Interviewer: The target is a pyridoxamine 5'-phosphate oxidase family protein from Streptomyces canus: MSRATVQLPAATRAFLARPHTAAFTTLRPDGTPHVTPVRFTFDAATGLVRVTTRAGTRKARNVLAGGPAARTALCQADGFRWVTLEGRAAVTDDPVRLAEAVRRYTDRYRAQPPAPLDLVVIEIAVDRVLSLNLR

The starting nanobody, numbered sequentially along the chain: QVKLQESGGGLVQPGGSLRLSCASSVPLSGINVTGWYRQAPGKQRELVAGISSIGSTEYADSVKGRFTISRDDAKNTVFLQMNSLTTEDTAVYYCNAFTLPGGRVDLYWGQGTQVTVSS

Co-folded model of the target and the binder:
């Protein structure tokens, strides 16, 4: 399934371009939510969100357990301004995709991410965008 | 420290082919991922293709079916075969190496080689 390109207004793109953490929500196997702050990158050209993490973390295990239907949400908020990016997620340890995730993280945050031996990337194909107060 | 040297760029007509080379100062087995990026005037640098030490590959959607990344470990060289070129492929192409020594990320870049697709 090809990823749908999500068209974003200029104000939304500008807000997301600022380096910021976001609340990342995944569902446990029992349907209860898990929410933690994460650093992330968003590629507006492909609609892909990337979150680097360790394979054994709750967020990574939740995405794996949800299989191809795993939906996630990621919300960047600054005061009353916010954007939520929703989409289907998958976990990969492919070396090329890891390298690209690390490169984008480094560009956005001007710091390298932690790179443990069990590094994985959660890739989210964004198909819905919610926002408020961006003007 | 990894040094990368690109070669093979030049001027080519639409529909033509070019083969880019990236020679590494170290064995490719010591590099987790070698990749090709490109930057057109006024645009951001973008991934074109990557190949890992175990041979896995990824391609940008815009080049799938036209470009092929490969490696020759004996020559410490990674290649990008570019077929069916269009004017949209005009850019400076950069070789990149990604290493993870001891849980640290190191990124290395070549100087770049110009590819111009023009009639």
């Amino acid at each position: 399934m090809s990823r749908a390109t999500v068209q974003l207004p200029a104000a939304t793109r500008a807000f997301l371009a600022r380096p910021h953490t976001a609340a990342f929500t995944t569902l446990r196997p029992d349907g209860t939510p898990h929410v933690t702050p994460v650093r992330f990158t968003f590629d507006a050209a492909t609609g892909l969100v990337r979150v680097t993490t360790r394979a054994g973390t709750r967020k990574a295990r939740n995405v794996l357990a949800g299989g191809p239907a795993a939906r996630t949400a990621l919300c960047q908020a600054d005061g009353f301004r916010w954007v939520t990016l929703e989409g289907r997620a998958a976990v990969t340890d492919d070396p090329v995709r890891l390298a690209e995730a690390v490169r984008r993280y480094t560009d956005r945050y001007r710091a390298q991410p932690p790179a443990p031996l069990d590094l994985v990337v959660i890739e989210i194909a964004v198909d819905r965008v919610l926002s408020l107060n961006l003007r | 420290q990894v040094k990368l040297q690109e070669s093979g760029g030049g001027l080519v007509q639409p529909g033509g082919s070019l083969r880019l080379s990236c020679a590494s100062s170290v064995p490719l087995s010591g590099i987790n991922v070698t990749g090709w990026y490109r930057q057109a005037p006024g645009k951001q640098r973008e991934l074109v293709a990557g190949i890992s030490s175990i041979g896995s590959t990824e391609y940008a959607d815009s080049v799938k079916g036209r470009f092929t990344i490969s490696r020759d470990d004996a020559k410490n060289t990674v290649f990008l075969q570019m077929n069916s070129l269009t004017t949209e492929d005009t850019a400076v192409y950069y070789c990149n190496a990604f290493t993870l020594p001891g849980g640290r990320v190191d990124l290395y870049w070549g100087q770049g080689t110009q590819v111009t697709v023009s009639s």

Designer: All structures and binding changes here are computed predictions, not measurements.

Interviewer: The first step combines E58→M, F98→L and G103→L. In the binder, E58 lies against the target's V96 and R97, near negatively charged D94. F98 rests on target A99 and V102, and G103 grazes A115. How does affinity compare?

Designer: It is predicted to be lower. No reliable binding pose emerges, and the three mutations can't be judged separately.

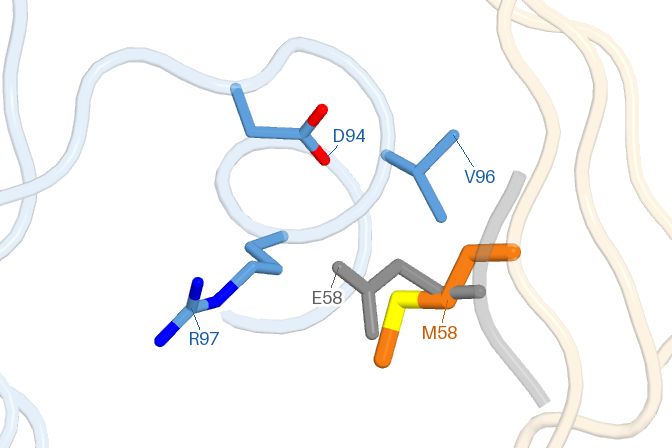
Binder E58→M beside target D94, V96 and R97, with the old side chain gray, the new one orange and target residues blue. Only one of the repeated predictions is pictured each time, with dashes for its possible hydrogen bonds; a bond that most other predictions lack is treated as absent in the text.

Interviewer: Binder I51, in CDR2, only brushes target V96. Does I51→W weaken or strengthen the association?

Designer: It weakens it in the prediction, leaving the pose uncertain. Tryptophan may disturb the nanobody's own packing.

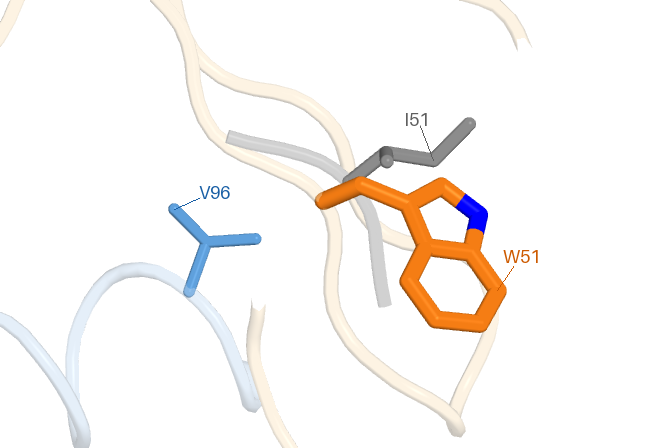
I51→W near target V96, overlaid on the lead's pose.

Interviewer: Next come G50→S, G103→L and R104→S, where the original residues graze target V96, A115 and Q112, respectively. Has binding improved?

Designer: No, predicted binding declines, with no dependable pose. Replacing two glycines might restrict the backbone, but such faint contacts explain little.

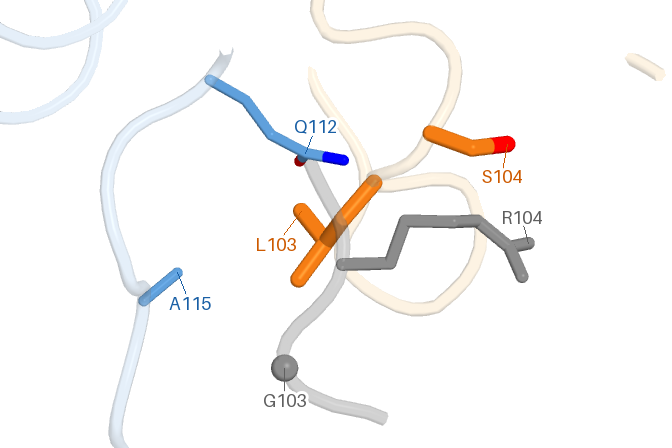
R104→S and G103→L near target Q112 and A115, overlaid on the lead's pose.

Interviewer: Binder S56 skims target D94, P95 and V96, while L100 skims A115 and R104 skims Q112. Do S56→I, L100→G and R104→L make a better binder?

Designer: A worse one, by prediction. Its placement is unresolved, and no single mutation can be blamed.

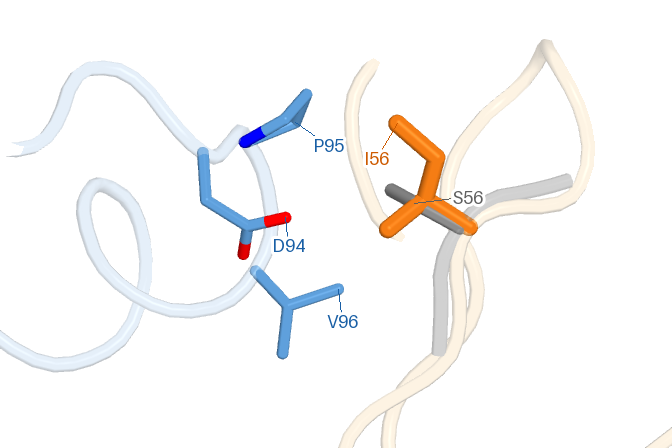
S56→I near target D94, P95 and V96, overlaid on the lead's pose.

Interviewer: Estimate the effect of F98→H alone, at the CDR3 residue covering target A99 and V102.

Designer: It likely impairs binding, and the model finds no convincing pose. A smaller, more polar ring presumably suits that hydrophobic patch less well.

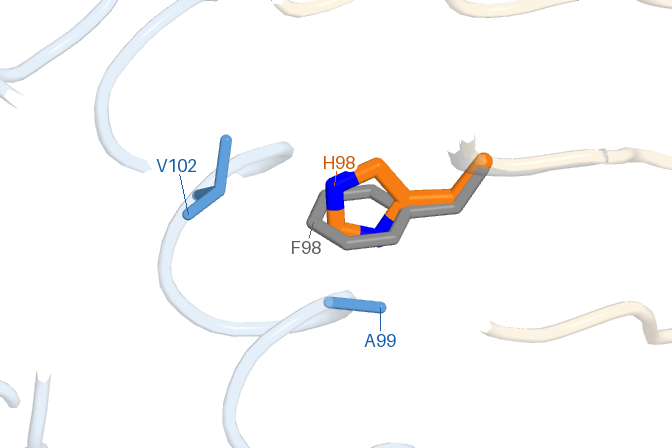
F98→H at target A99 and V102, overlaid on the lead's pose.

Interviewer: What affinity change is expected for F98→Y, on the same patch?

Designer: A decrease, again without a settled pose. Tyrosine adds only a hydroxyl, so the site may have little tolerance for extra polarity or length.

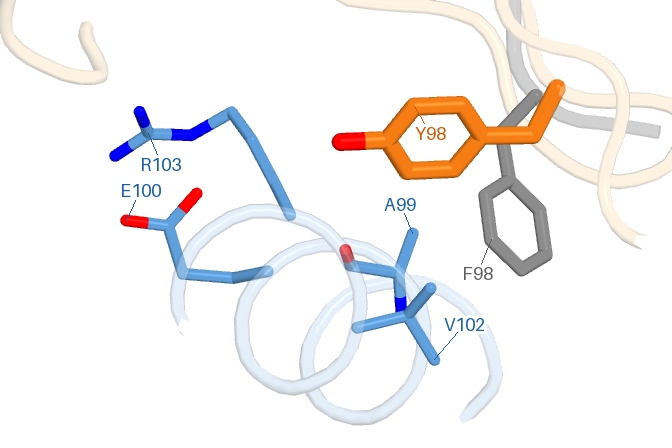
F98→Y among target A99, E100, V102 and R103, overlaid on the lead's pose.

Interviewer: Imagine I51→M, E58→I and R104→N together. The first two positions meet target V96, with E58 also on R97, and the third brushes Q112. How does that compare?

Designer: Computed affinity is lower, and the pose is unclear. Losing glutamate beside the target's positive R97 could contribute, though this step doesn't isolate it.

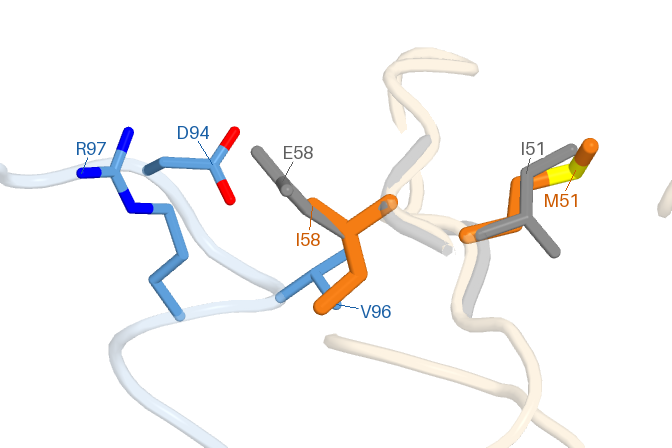
E58→I and I51→M near target D94, V96 and R97, overlaid on the lead's pose.

Interviewer: Binder V105 nestles against target V102 and Q112, with a backbone hydrogen bond to Q112. What does V105→L do alongside E58→Y and F98→M, on the target helix?

Designer: The combination is predicted to weaken the association and yields no trustworthy pose. Three packing residues change at once, so the cause stays open.

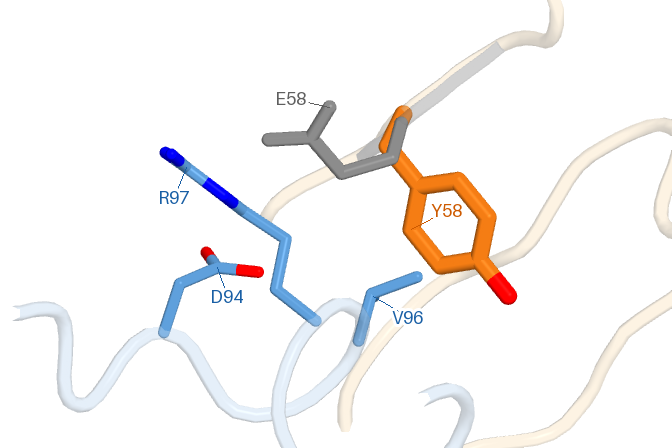
E58→Y near target D94, V96 and R97, overlaid on the lead's pose.

Interviewer: Take S29→F, E58→N and P101→R. Of the original residues, only E58 steadily touches the target, at V96 and R97. Is binding improved?

Designer: No, it is predicted to be on a par, so the starting design remains the current lead. Binder F29 and R101 make no lasting contact. N58 keeps target V96 and removes the charge repulsion with D94, but loses R97, and binder V105 loses its hydrogen bond. These effects may cancel.

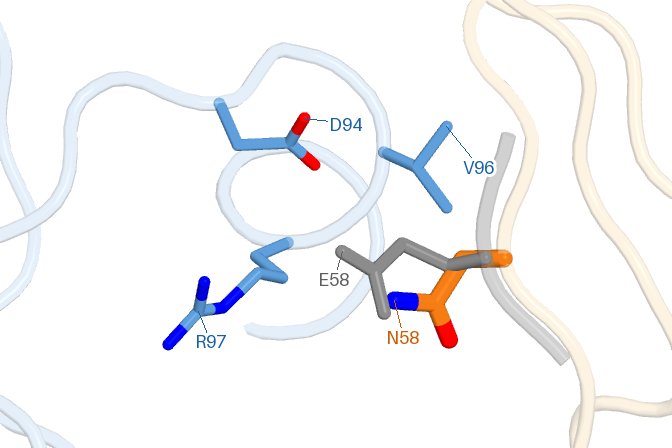
E58→N beside target D94, V96 and R97.

Interviewer: Does E58→L alone, against that same V96 and R97, make a better binder?

Designer: No, the model rates it worse and can't place it reliably. Removing the repulsion with target D94 seems insufficient. This charged neighbourhood may prefer a small or acidic polar residue.

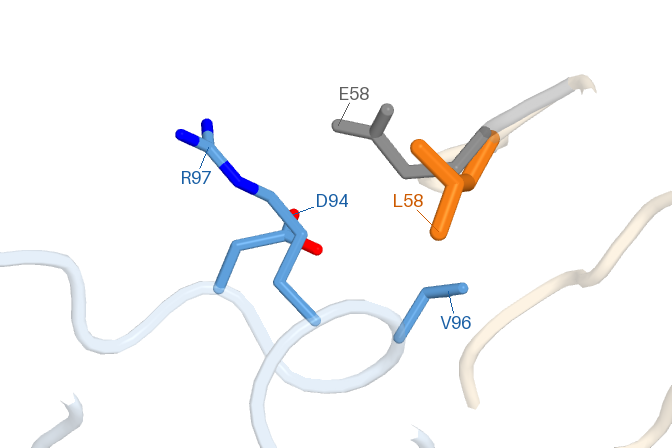
E58→L near target D94, V96 and R97, overlaid on the lead's pose.

Interviewer: What is your estimate for I51→R, at the residue just touching target V96?

Designer: It likely impairs binding, with no firm pose. Since tryptophan also fares worse, isoleucine may matter mainly for supporting CDR2.

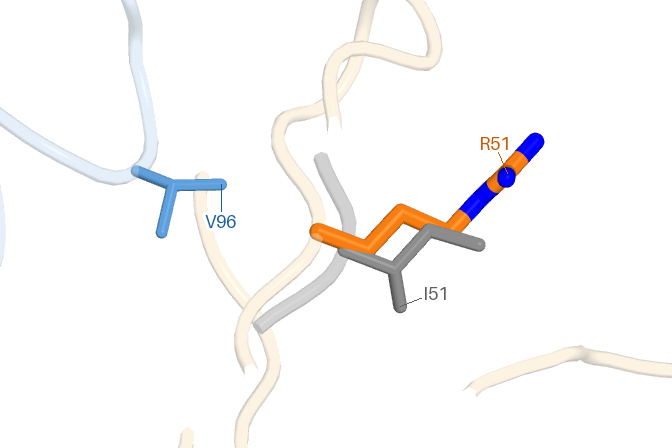
I51→R near target V96, overlaid on the lead's pose.

Interviewer: What do you expect from E58→H, F98→M and V105→Y, whose original residues span target V96, R97, A99, V102 and Q112?

Designer: A drop in predicted affinity, with the pose in doubt. Every variant lacking binder F98 has fared worse, although tyrosine at 105 can't be judged separately here.

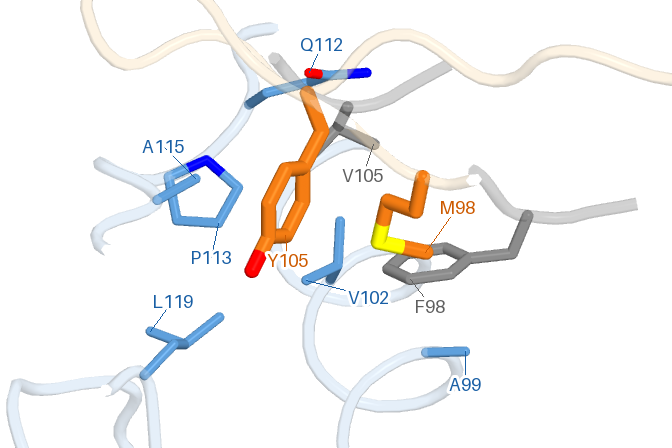
V105→Y and F98→M among target A99, V102, Q112, P113, A115 and L119.

Interviewer: Picture a version differing only by L100→R, where the CDR3 leucine grazes target A115. How does its affinity compare?

Designer: It is predicted to be far higher, and this becomes the current lead. Binder R100 hydrogen-bonds to the backbone of target A115 and P116. Arginine's long side chain can donate hydrogen bonds to exposed loop carbonyls, which leucine cannot, and that probably anchors CDR3.

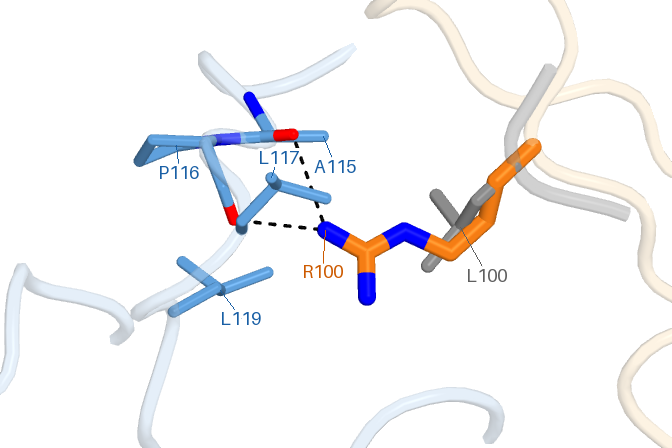
L100→R beside target A115, P116, L117 and L119.

Interviewer: Now add G30→S, V105→F and D106→T. Binder G30 has no steady contact, V105 sits on target V102 and Q112, and D106 brushes Q112. Weaker or stronger?

Designer: Much weaker, in the prediction. F105 lies against target V102, A115 and L119 and keeps the backbone bond to Q112. Binder S30 still makes no steady contact, and T106 still brushes Q112. These contacts don't account for the loss.

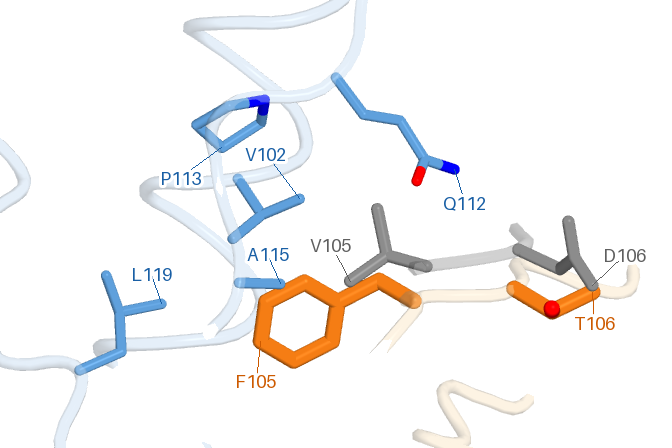
V105→F and D106→T near target V102, Q112, P113, A115 and L119.

Interviewer: Binder L107 leans on the target's R103, E58 on V96 and R97, and R104 skims Q112. Do E58→R, R104→Y and L107→H improve on the current lead?

Designer: No, predicted binding falls sharply, and no credible pose remains. Arginine at 58 could repel target R97, but the other mutations may also contribute.

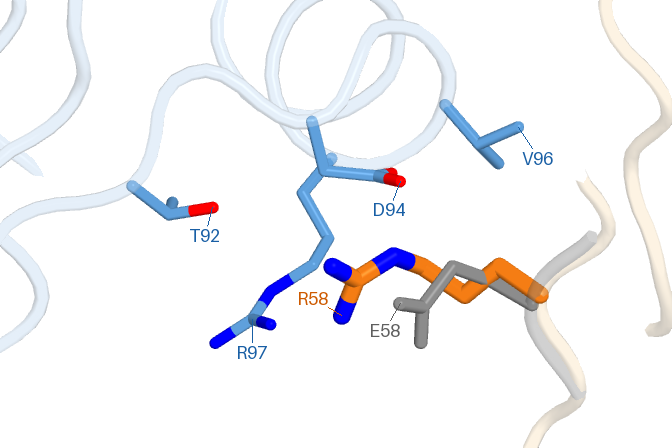
E58→R near target T92, D94, V96 and R97, overlaid on the lead's pose.

Interviewer: Do R100→H, G103→R and D106→S make a better binder? R100 bonds to target A115 and P116, G103 grazes A115, and D106 grazes Q112.

Designer: A far worse one, according to the model. Binder H100 keeps the bond to A115 and presses against A115 and L119, but loses P116. The new arginine and serine make only glancing contacts. Binder L107 gains target V102, while L47 loses target E100. Histidine may be too short to bridge the loop, though both large losses with D106 replaced make that position suspect too.

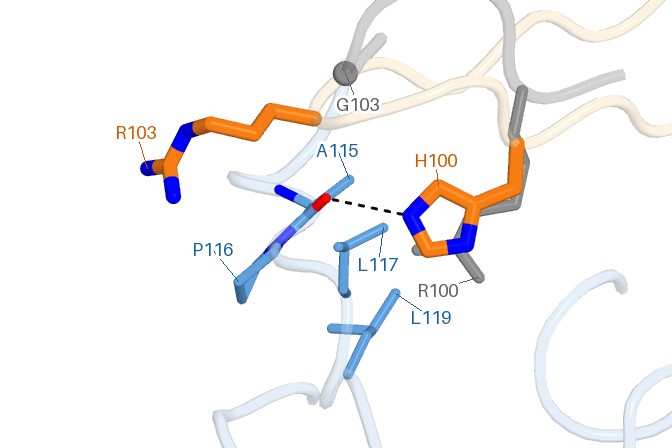
R100→H and G103→R near target A115, P116, L117 and L119.

Interviewer: Estimate the effect of S53→N, P101→R and V105→F. Neither binder S53 nor P101 steadily touches the target, while V105 meets V102 and Q112.

Designer: They likely improve binding, and this is the new lead. F105 again covers target V102, A115 and L119, keeping its backbone bond to Q112. Binder N53 and R101 have no steady contacts, but I54 now reaches target P95. Phenylalanine plausibly fills the hydrophobic patch better, yet it also appears in a much weaker variant, so it can't take sole credit.

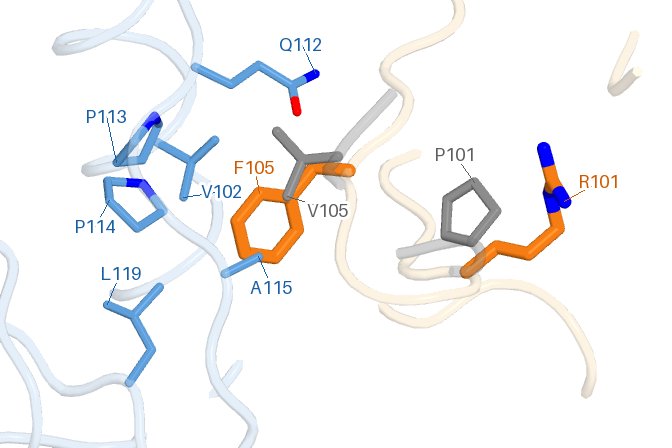
V105→F and P101→R near target V102, Q112, P113, P114, A115 and L119.

Interviewer: Which design is best overall?

Designer: That one, carrying S53→N, L100→R, P101→R and V105→F. It has a confidently modelled interface and is predicted to bind far better than the start: QVKLQESGGGLVQPGGSLRLSCASSVPLSGINVTGWYRQAPGKQRELVAGISNIGSTEYADSVKGRFTISRDDAKNTVFLQMNSLTTEDTAVYYCNAFTRRGGRFDLYWGQGTQVTVSS

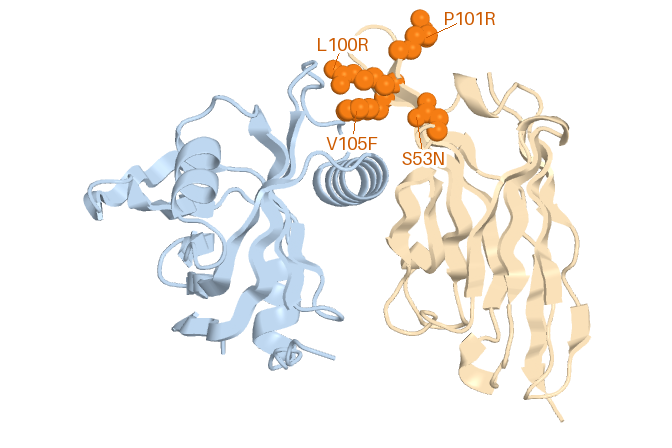
The final complex, with the target pale blue, the binder pale orange and side chains differing from the start as orange spheres.

Interviewer: What does this target want from a binder?

Designer: The predictions favor gripping both its helix and the nearby loop. On the helix, binder V33, S52 and I54 cover target P95, and F98 covers A99 and V102. Binder Y37 hydrogen-bonds to target E100 and R103, supported by hydrophobic packing from L47, L107 and W109. Binder S56 hydrogen-bonds to target D94, with a polar residue at 58 nearby: glutamate, or possibly asparagine.

On the loop, the clearest preference is arginine at binder position 100, bonding to the backbone of target A115 and P116. Position 105 suits a hydrophobic residue, phenylalanine in the best combination, with its backbone bonded to target Q112.

The predictions argue against polar rings at binder position 98, leucine at 58, and tryptophan or arginine at 51. Replacing binder G103, R104 or D106 also warrants caution, although those losses appear only in combinations.